# Editing a minibinder against a bacterial RNA ligase domain-containing protein

Target sequence: MDGQGGKYPRTFHLPDSPGATSDDRIQQDLSWLDGELVVTEKLDGGNLTFTRDAMYARSLDSGTQPWDRPAKALWAMTAYRIPDDWRVCGESMWARRSIAYTDLPGVFIVFGIWDETDTLLGWDDTVDWAQRLELPVVPVLYRGGSLTEARAAWAGQRDLETSEGFVVRSAGRIPAKEFSHRLLKWVRAGHVRTDAAWRHRDDFPLNEFA

Starting binder: MLSPEDKVLEQLYRIMRKALRENDRDPSPSGRKRIISALRDFLEFFLSSNNSDSVRIIIELAKKFLKALKR

Structure prediction before any mutation:
Amino acid sequence: MDGQGGKYPRTFHLPDSPGATSDDRIQQDLSWLDGELVVTEKLDGGNLTFTRDAMYARSLDSGTQPWDRPAKALWAMTAYRIPDDWRVCGESMWARRSIAYTDLPGVFIVFGIWDETDTLLGWDDTVDWAQRLELPVVPVLYRGGSLTEARAAWAGQRDLETSEGFVVRSAGRIPAKEFSHRLLKWVRAGHVRTDAAWRHRDDFPLNEFA
Amino acid sequence: MLSPEDKVLEQLYRIMRKALRENDRDPSPSGRKRIISALRDFLEFFLSSNNSDSVRIIIELAKKFLKALKR
């Protein structure tokens, strides 16, 4: 486990995730998804973490990249309301990558919050805290007890051209050591992350916002 | 119709205005420092956007910020 604050842990793929490559981790033991589940849309952006003291990318890079500048400004205005030793994790959506979004609620969209005990909050608490911080959360596509229905929910509400995929998680709190069993992703076939080509440029394309 | 830059700047303006109000109710040196840092980050974004409609928002925010710093 990374040290205090750490980065967002690696999310394992569902076994049927067509976007998984040989370098990705796949969770074969699905028995831990045995209670109430929440399925959220996996947004195509950058993984950022807000803490009371800092904003950083998943890799813990030191500088603020141009495509994260609006999120940095948002962080500076929000950080004082984040509890000590908590991590608010979200998708940075200013730059348009492989999917062009047309109605985003903001530049930073929360998908998880870790408390001081390195435990991911349950989904209800995540939504409550995001609202308190005035930050939007990722879309919820399903909530219920059936992994079969969870798998189907994304397909019934989204299509492959406009959505990267989904995340399925246990609805309750998830300690870090259980993360790779209780929170899994499904990624469309052929999905490509495209931020490398313009990493040092100021003229990258933008998404659209509400 | 607002550009994407203008929409994001308006959202950030509303959030900054709330932060200024909260600092006015319970002033502190650390609160003032956070507001100064937030304004710097906001201006960096504004300057990268090259959008003239945003000038009015910046001027109003700067006026409110300067009033808060006088105390």
């Amino acid at each position: 486990m990374d040290g205090q604050g750490g980065k967002y842990p690696r999310t394992f793929h569902l076994p049927d995730s067509p976007g998984a490559t040989s370098d990705d981790r796949i969770q074969q033991d699905l028995s831990w998804l045995d209670g109430e589940l929440v399925v959220t849309e996996k947004l195509d952006g950058g993984n950022l973490t807000f803490t009371r003291d800092a904003m950083y990318a998943r890799s813990l890079d030191s500088g603020t990249q141009p495509w994260d500048r609006p999120a940095k400004a948002l962080w500076a205005m929000t950080a004082y309301r984040i509890p000590d030793d908590w991590r608010v994790c979200g998708e940075s959506m200013w730059a348009r990558r492989s999917i062009a979004y047309t109605d985003l609620p903001g530049v930073f969209i929360v998908f998880g919050i870790w408390d001081e005990t390195d435990t991911l909050l349950g989904w209800d608490d995540t939504v409550d805290w995001a609202q308190r911080l005035e930050l939007p959360v990722v879309p919820v596509l399903y909530r219920g007890g059936s992994l079969t229905e969870a798998r189907a929910a994304w397909a019934g509400q989204r299509d492959l051209e406009t959505s990267e995929g989904f995340v399925v998680r246990s609805a309750g709190r998830i300690p870090a050591k259980e993360f790779s069993h209780r929170l899994l992703k499904w990624v469309r076939a052929g999905h490509v992350r495209t931020d490398a080509a313009w990493r040092h440029r100021d003229d990258f394309p933008l998404n659209e916002f509400a | 119709m607002l550009s994407p830059e203008d929409k994001v700047l308006e959202q950030l303006y509303r959030i900054m205005r709330k932060a200024l109000r909260e600092n006015d109710r319970d002033p502190s040196p650390s609160g003032r420092k956070r507001i100064i840092s937030a304004l710097r980050d906001f201006l960096e974004f504004f300057l990268s956007s090259n959008n003239s409609d945003s000038v009015r928002i910046i001027i109003e925010l700067a006026k409110k910020f300067l009033k808060a710093l006088k105390r």

All structures and binding effects here are computed rather than measured, and may be mistaken.

## The two binder helices and the target helix they face

Q: What does the binder edit Pro29Glu do?

A: Predicted affinity is essentially unchanged, so the starting binder remains the parent sequence. Neither residue at this helix 2 position makes a lasting contact with the target.

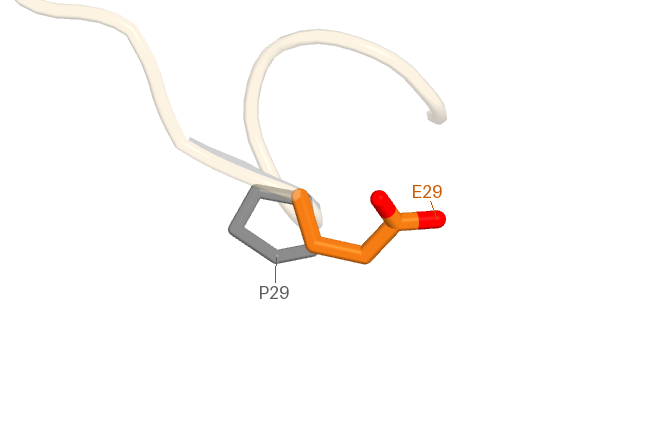
Pro29Glu is shown with the old side chain in gray and the new in orange; target residues, blue in other close-ups, are too distant to appear. Throughout, dashed lines are the polar contacts of just the one model drawn; the text follows the consensus of the predictions, so the two can differ.

Q: How does Leu12Val + Glu22Gln + Phe45Leu fare?

A: Predicted affinity decreases sharply, and the mutant cannot be reliably placed on the target. In the parent sequence, Leu12 rests on target Ala73, Leu74 and Met77, Glu22 hydrogen-bonds to target Tyr80, and Phe45 lies against target Pro70 and Trp94. Shrinking two hydrophobic side chains may loosen this fit.

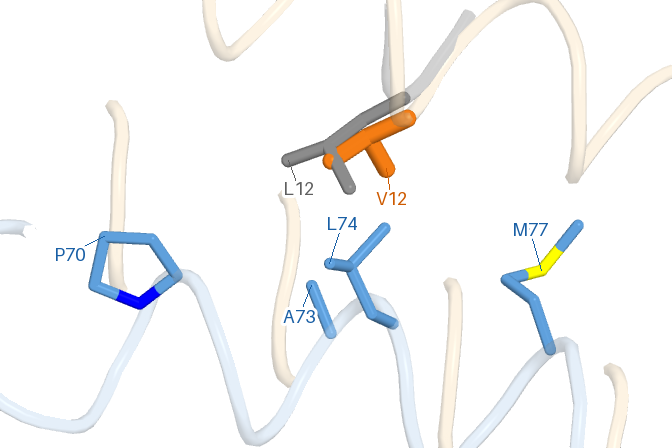
Leu12Val is shown with target Pro70, Ala73, Leu74 and Met77.

Q: What happens with Arg34Trp?

A: Predicted affinity increases, and this mutant becomes the parent sequence. Both residues lean on target Tyr80, so the contacts alone do not explain the gain. Tryptophan's broad ring may suit that aromatic neighbor better.

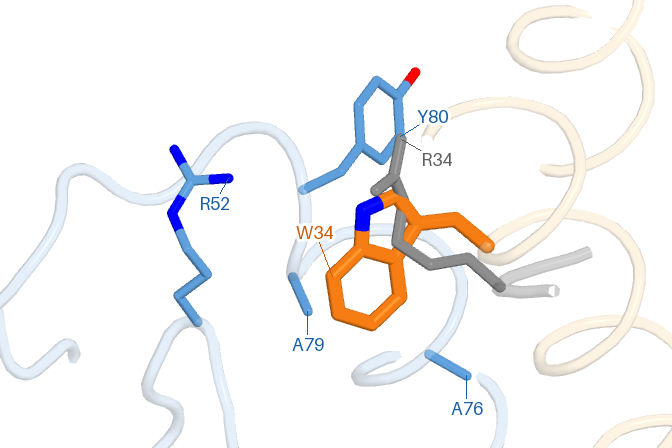
Arg34Trp appears with target Arg52, Ala76, Ala79 and Tyr80.

Q: What about Glu22Ile + Ser37Thr + Phe42Val?

A: There is a large decrease in predicted affinity, with no dependable binding geometry. Isoleucine cannot reproduce Glu22's hydrogen bond to target Tyr80 or its salt bridge to target Arg81, and valine offers less surface than Phe42 to target Met77. Ser37 only grazes target Ala76.

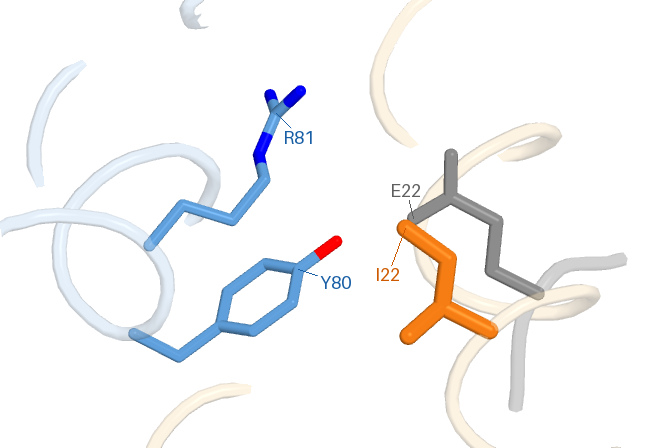
Glu22Ile is drawn beside target Tyr80 and Arg81.

Q: What follows from Gln11Glu + Glu22Leu + Asp41Glu?

A: Predicted affinity decreases steeply, and the binder's placement is uncertain. Glu22 again gives up its polar group, while lengthening Asp41 may disturb its salt bridge to target Lys72. The edits' effects cannot be separated.

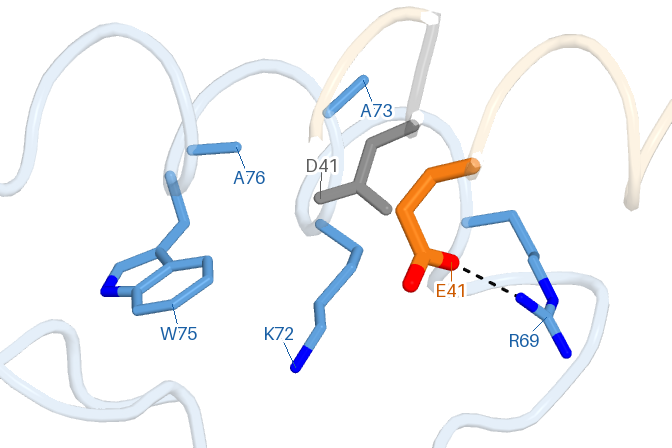
Asp41Glu appears with target Arg69, Lys72, Ala73, Trp75 and Ala76.

Q: What does Asp41Leu do?

A: It decreases predicted affinity. Leucine still touches target Lys72 and Ala73, but loses the Lys72 salt bridge and the contact with target Ala76, which plausibly accounts for the cost.

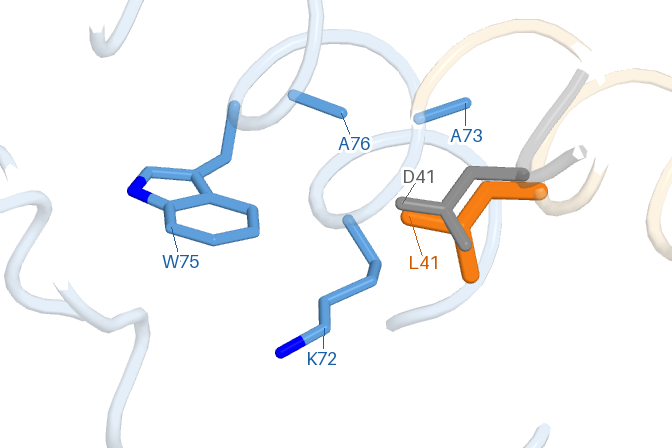
Asp41Leu is shown with target Lys72, Ala73, Trp75 and Ala76.

Q: How does Gln11Tyr + Ala38Tyr + Phe45Tyr compare?

A: Predicted affinity decreases greatly, and no credible complex emerges. In the parent sequence, little Ala38 sits against target Ala76 and Met77, where tyrosine may not fit. The added hydroxyl at binder position 45 might also disrupt packing on target Pro70 and Trp94.

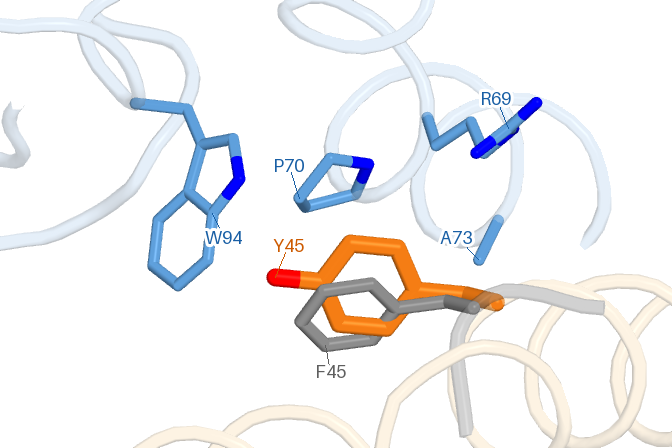
Phe45Tyr, laid onto the parent sequence's pose, appears with target Arg69, Pro70, Ala73 and Trp94.

## Binder helix 1 and its neighbors on helix 2

Q: What comes of Glu5Asp + Gln11Asp + Leu12Met + Trp34Ile?

A: Predicted affinity holds about level, and the parent sequence is retained. The binder sits differently, with none of the four new residues steadily touching the target. Their former contacts with target Trp94, Leu74, Met77 and Tyr80 disappear, so the contacts do not explain the tie.

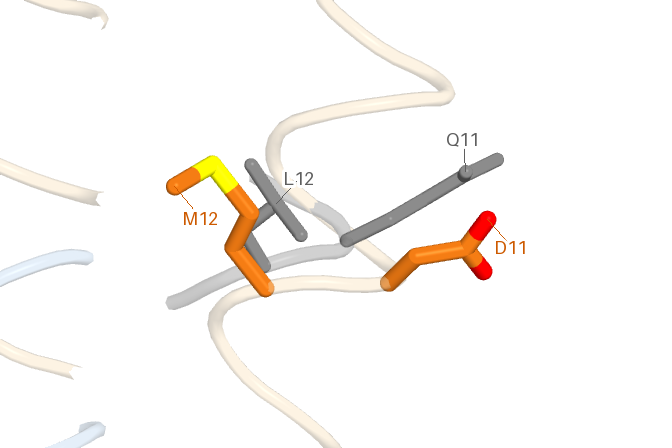
Leu12Met + Gln11Asp is shown with the old binder laid onto the new pose and no target residue near enough to draw.

Q: What about Pro4Ser + Glu5Val + Ile15Arg + Asp41Leu?

A: Predicted affinity increases, and all four edits are carried forward. Where Ile15 touches only target Met77, Arg15 adds packing on target Leu74, a salt bridge to target Glu134, and hydrogen bonds to target Thr78 and the backbone of Leu133 and Glu134. Ser4 hydrogen-bonds to the target's Asn207 backbone, Val5 keeps contact with target Trp94, and Leu41 reaches target Trp75. Since Asp41Leu alone is unfavorable, the gain probably depends on the other edits.

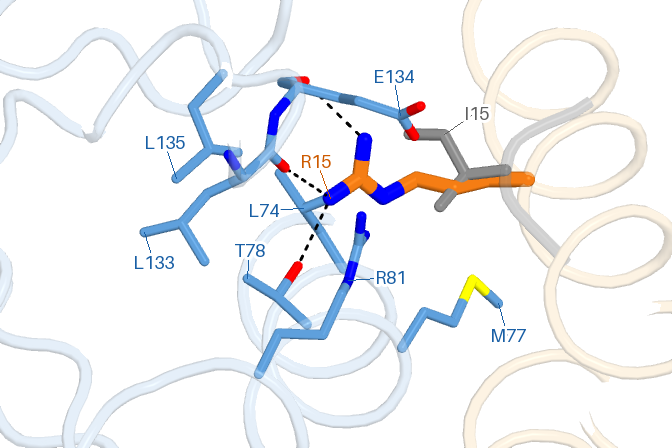
Ile15Arg appears among target Leu74, Met77, Thr78, Arg81, Leu133, Glu134 and Leu135.

Q: How does Gln11Arg + Phe45Lys + Ser48Asp fare?

A: A large decrease in predicted affinity results, leaving the pose unresolved. Lysine replaces a ring nestled against target Arg69, Pro70 and Trp94, probably sacrificing packing while bringing positive charge near that arginine.

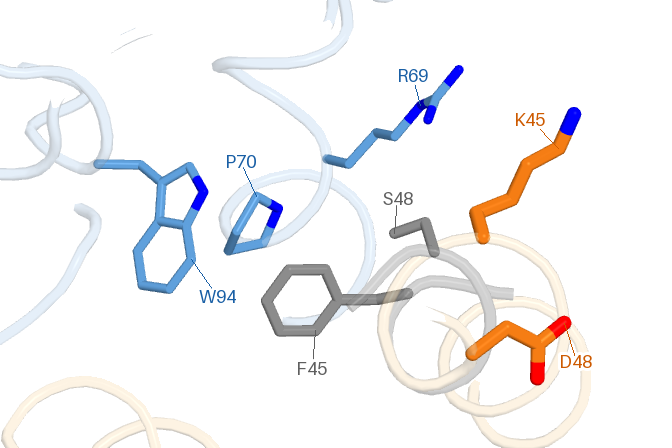
Phe45Lys + Ser48Asp is drawn with target Arg69, Pro70 and Trp94.

## Around target Met77

Q: What does Met16Val do?

A: Predicted affinity decreases. Valine still touches target Met77, but binder Arg15 loses its hydrogen bond to target Thr78. The longer, flexible methionine may support the local fit better.

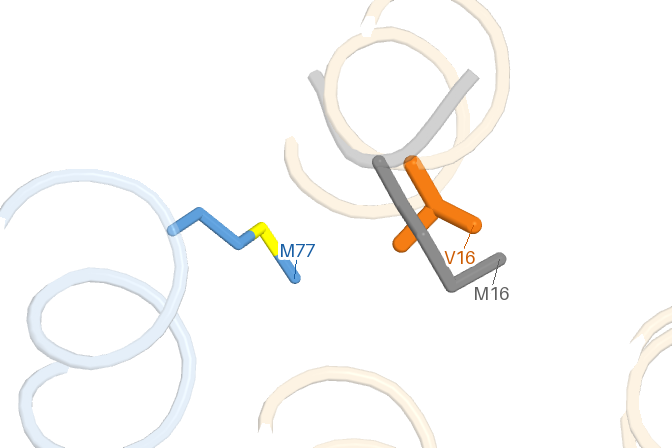
Met16Val is shown beside target Met77.

Q: What happens with Leu12Val + Met16Ala + Ala19Lys?

A: Predicted affinity decreases sharply. The binder shifts, none of the edited residues holds a contact, and Ser4 and Val5 lose their target partners. Trimming two side chains that cover target Met77 is a likely contributor.

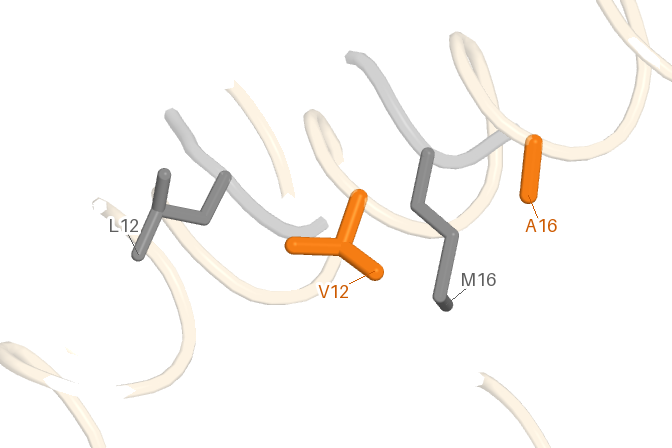
Leu12Val + Met16Ala is shown with the old binder laid onto the new pose and no target residue within drawing range.

Q: And Arg17Lys + Ala19Met + Ser37Leu?

A: Predicted affinity increases greatly, giving a new parent sequence. Ala19 merely brushes target Tyr80, whereas Met19 lies against both it and target Met77. Leu37 gains contacts with target Trp75 and Ala76. Binder position 17 stays out of contact, so the added hydrophobic packing is the likely explanation, although no edit is tested alone.

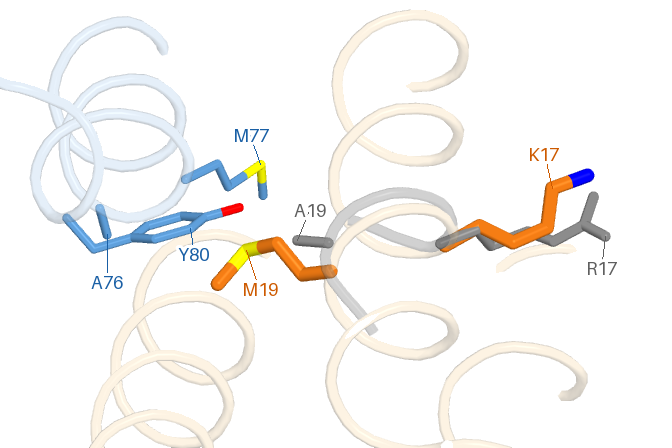
Ala19Met + Arg17Lys appears with target Ala76, Met77 and Tyr80.

## Target Trp94 and the adjoining surface

Q: What follows from Ser3Thr + Phe46Ala + Ser49Tyr?

A: Predicted affinity increases, and the three edits enter the parent sequence. Unlike serine, Tyr49 both presses against and hydrogen-bonds to target Trp94. Binder positions 3 and 46 have no stable target contact before or after, though they could contribute indirectly.

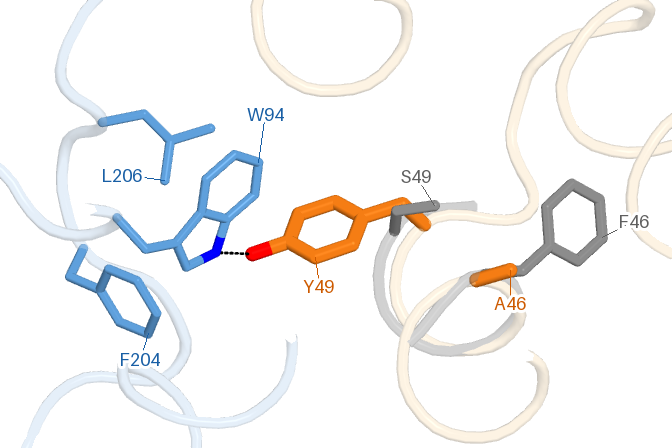
Ser49Tyr + Phe46Ala is drawn with target Trp94, Phe204 and Leu206.

Q: What does Tyr49His do?

A: Predicted affinity barely moves, so Tyr49 stays. Histidine keeps the packing against target Trp94 without the hydrogen bond, suggesting that this bond is dispensable.

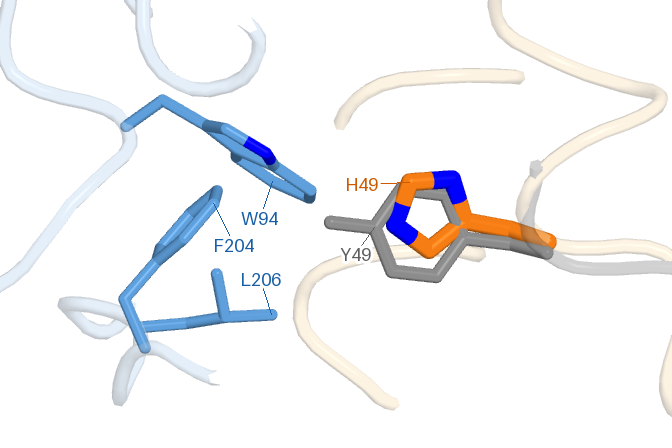
Tyr49His appears with target Trp94, Phe204 and Leu206.

Q: How does Val5Ile + Leu12Ala + Met19Ile compare?

A: Predicted affinity decreases by a wide margin. Both isoleucines keep their predecessors' target partners. Ala12, however, only skims target Met77, where leucine covers target Pro70, Leu74 and Met77. That gap is the most plausible cause.

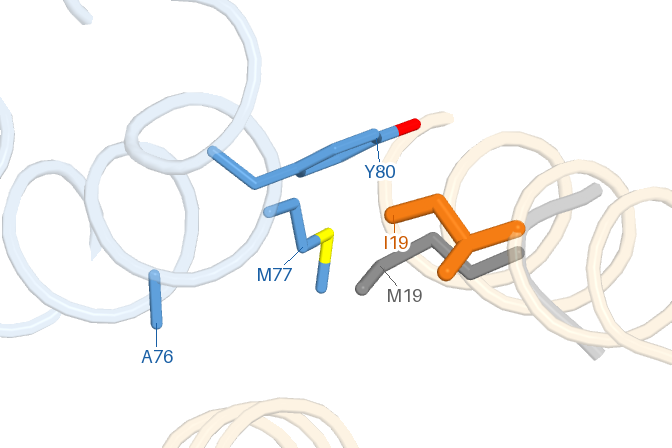
Met19Ile is shown with target Ala76, Met77 and Tyr80.

Q: What comes of Leu37Met + Phe45Asn + Ser48Glu?

A: The result is a decrease in predicted affinity. Met37 preserves contact with target Trp75 and Ala76. Asn45 gains a hydrogen bond to the target's Arg69 backbone but no longer reaches target Trp94, and Glu48 drops serine's hydrogen bond to that arginine. The losses seem to outweigh the new bond.

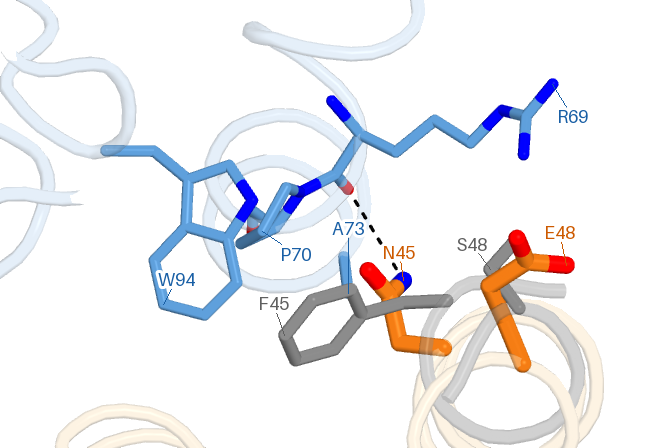
Phe45Asn + Ser48Glu appears with target Arg69, Pro70, Ala73 and Trp94.

## The whole interface

The best design carries Ser3Thr + Pro4Ser + Glu5Val + Ile15Arg + Arg17Lys + Ala19Met + Arg34Trp + Ser37Leu + Asp41Leu + Phe46Ala + Ser49Tyr, with a large increase in predicted affinity over the starting binder.

Final binder: MLTSVDKVLEQLYRRMKKMLRENDRDPSPSGRKWIILALRLFLEFALSYNNSDSVRIIIELAKKFLKALKR

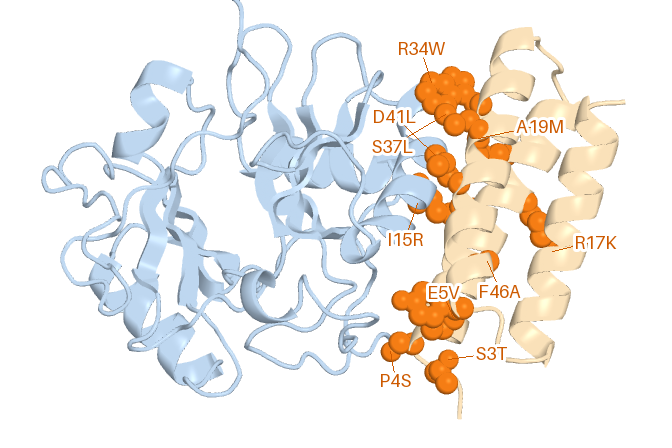
The final complex shows the target in pale blue, the binder in pale orange and the side chains changed from the start as orange spheres.

The predictions favor hydrophobic coverage of the target helix around Met77, supplied by binder Leu12, Met16, Met19 and Phe42, with a small Ala38. Binder Trp34 and Leu37 extend that cover to target Tyr80 and Trp75. Around target Trp94, they favor aliphatic Val5 and Val8 on the binder, together with Phe45 and a ring, tyrosine or histidine, at position 49.

The favored polar contacts run from binder Arg15 to target Thr78 and Glu134, from Glu22 to target Tyr80, and from Ser4 and Lys7 to the target's C-terminal backbone.

The predictions disfavor shortening binder Met16 to valine, or swapping Asp41 for leucine without accompanying edits. They also argue against shrinking Leu12 or Phe42, enlarging Ala38, and replacing Glu22 or Phe45, although those cautions rest on mutants with several edits at once.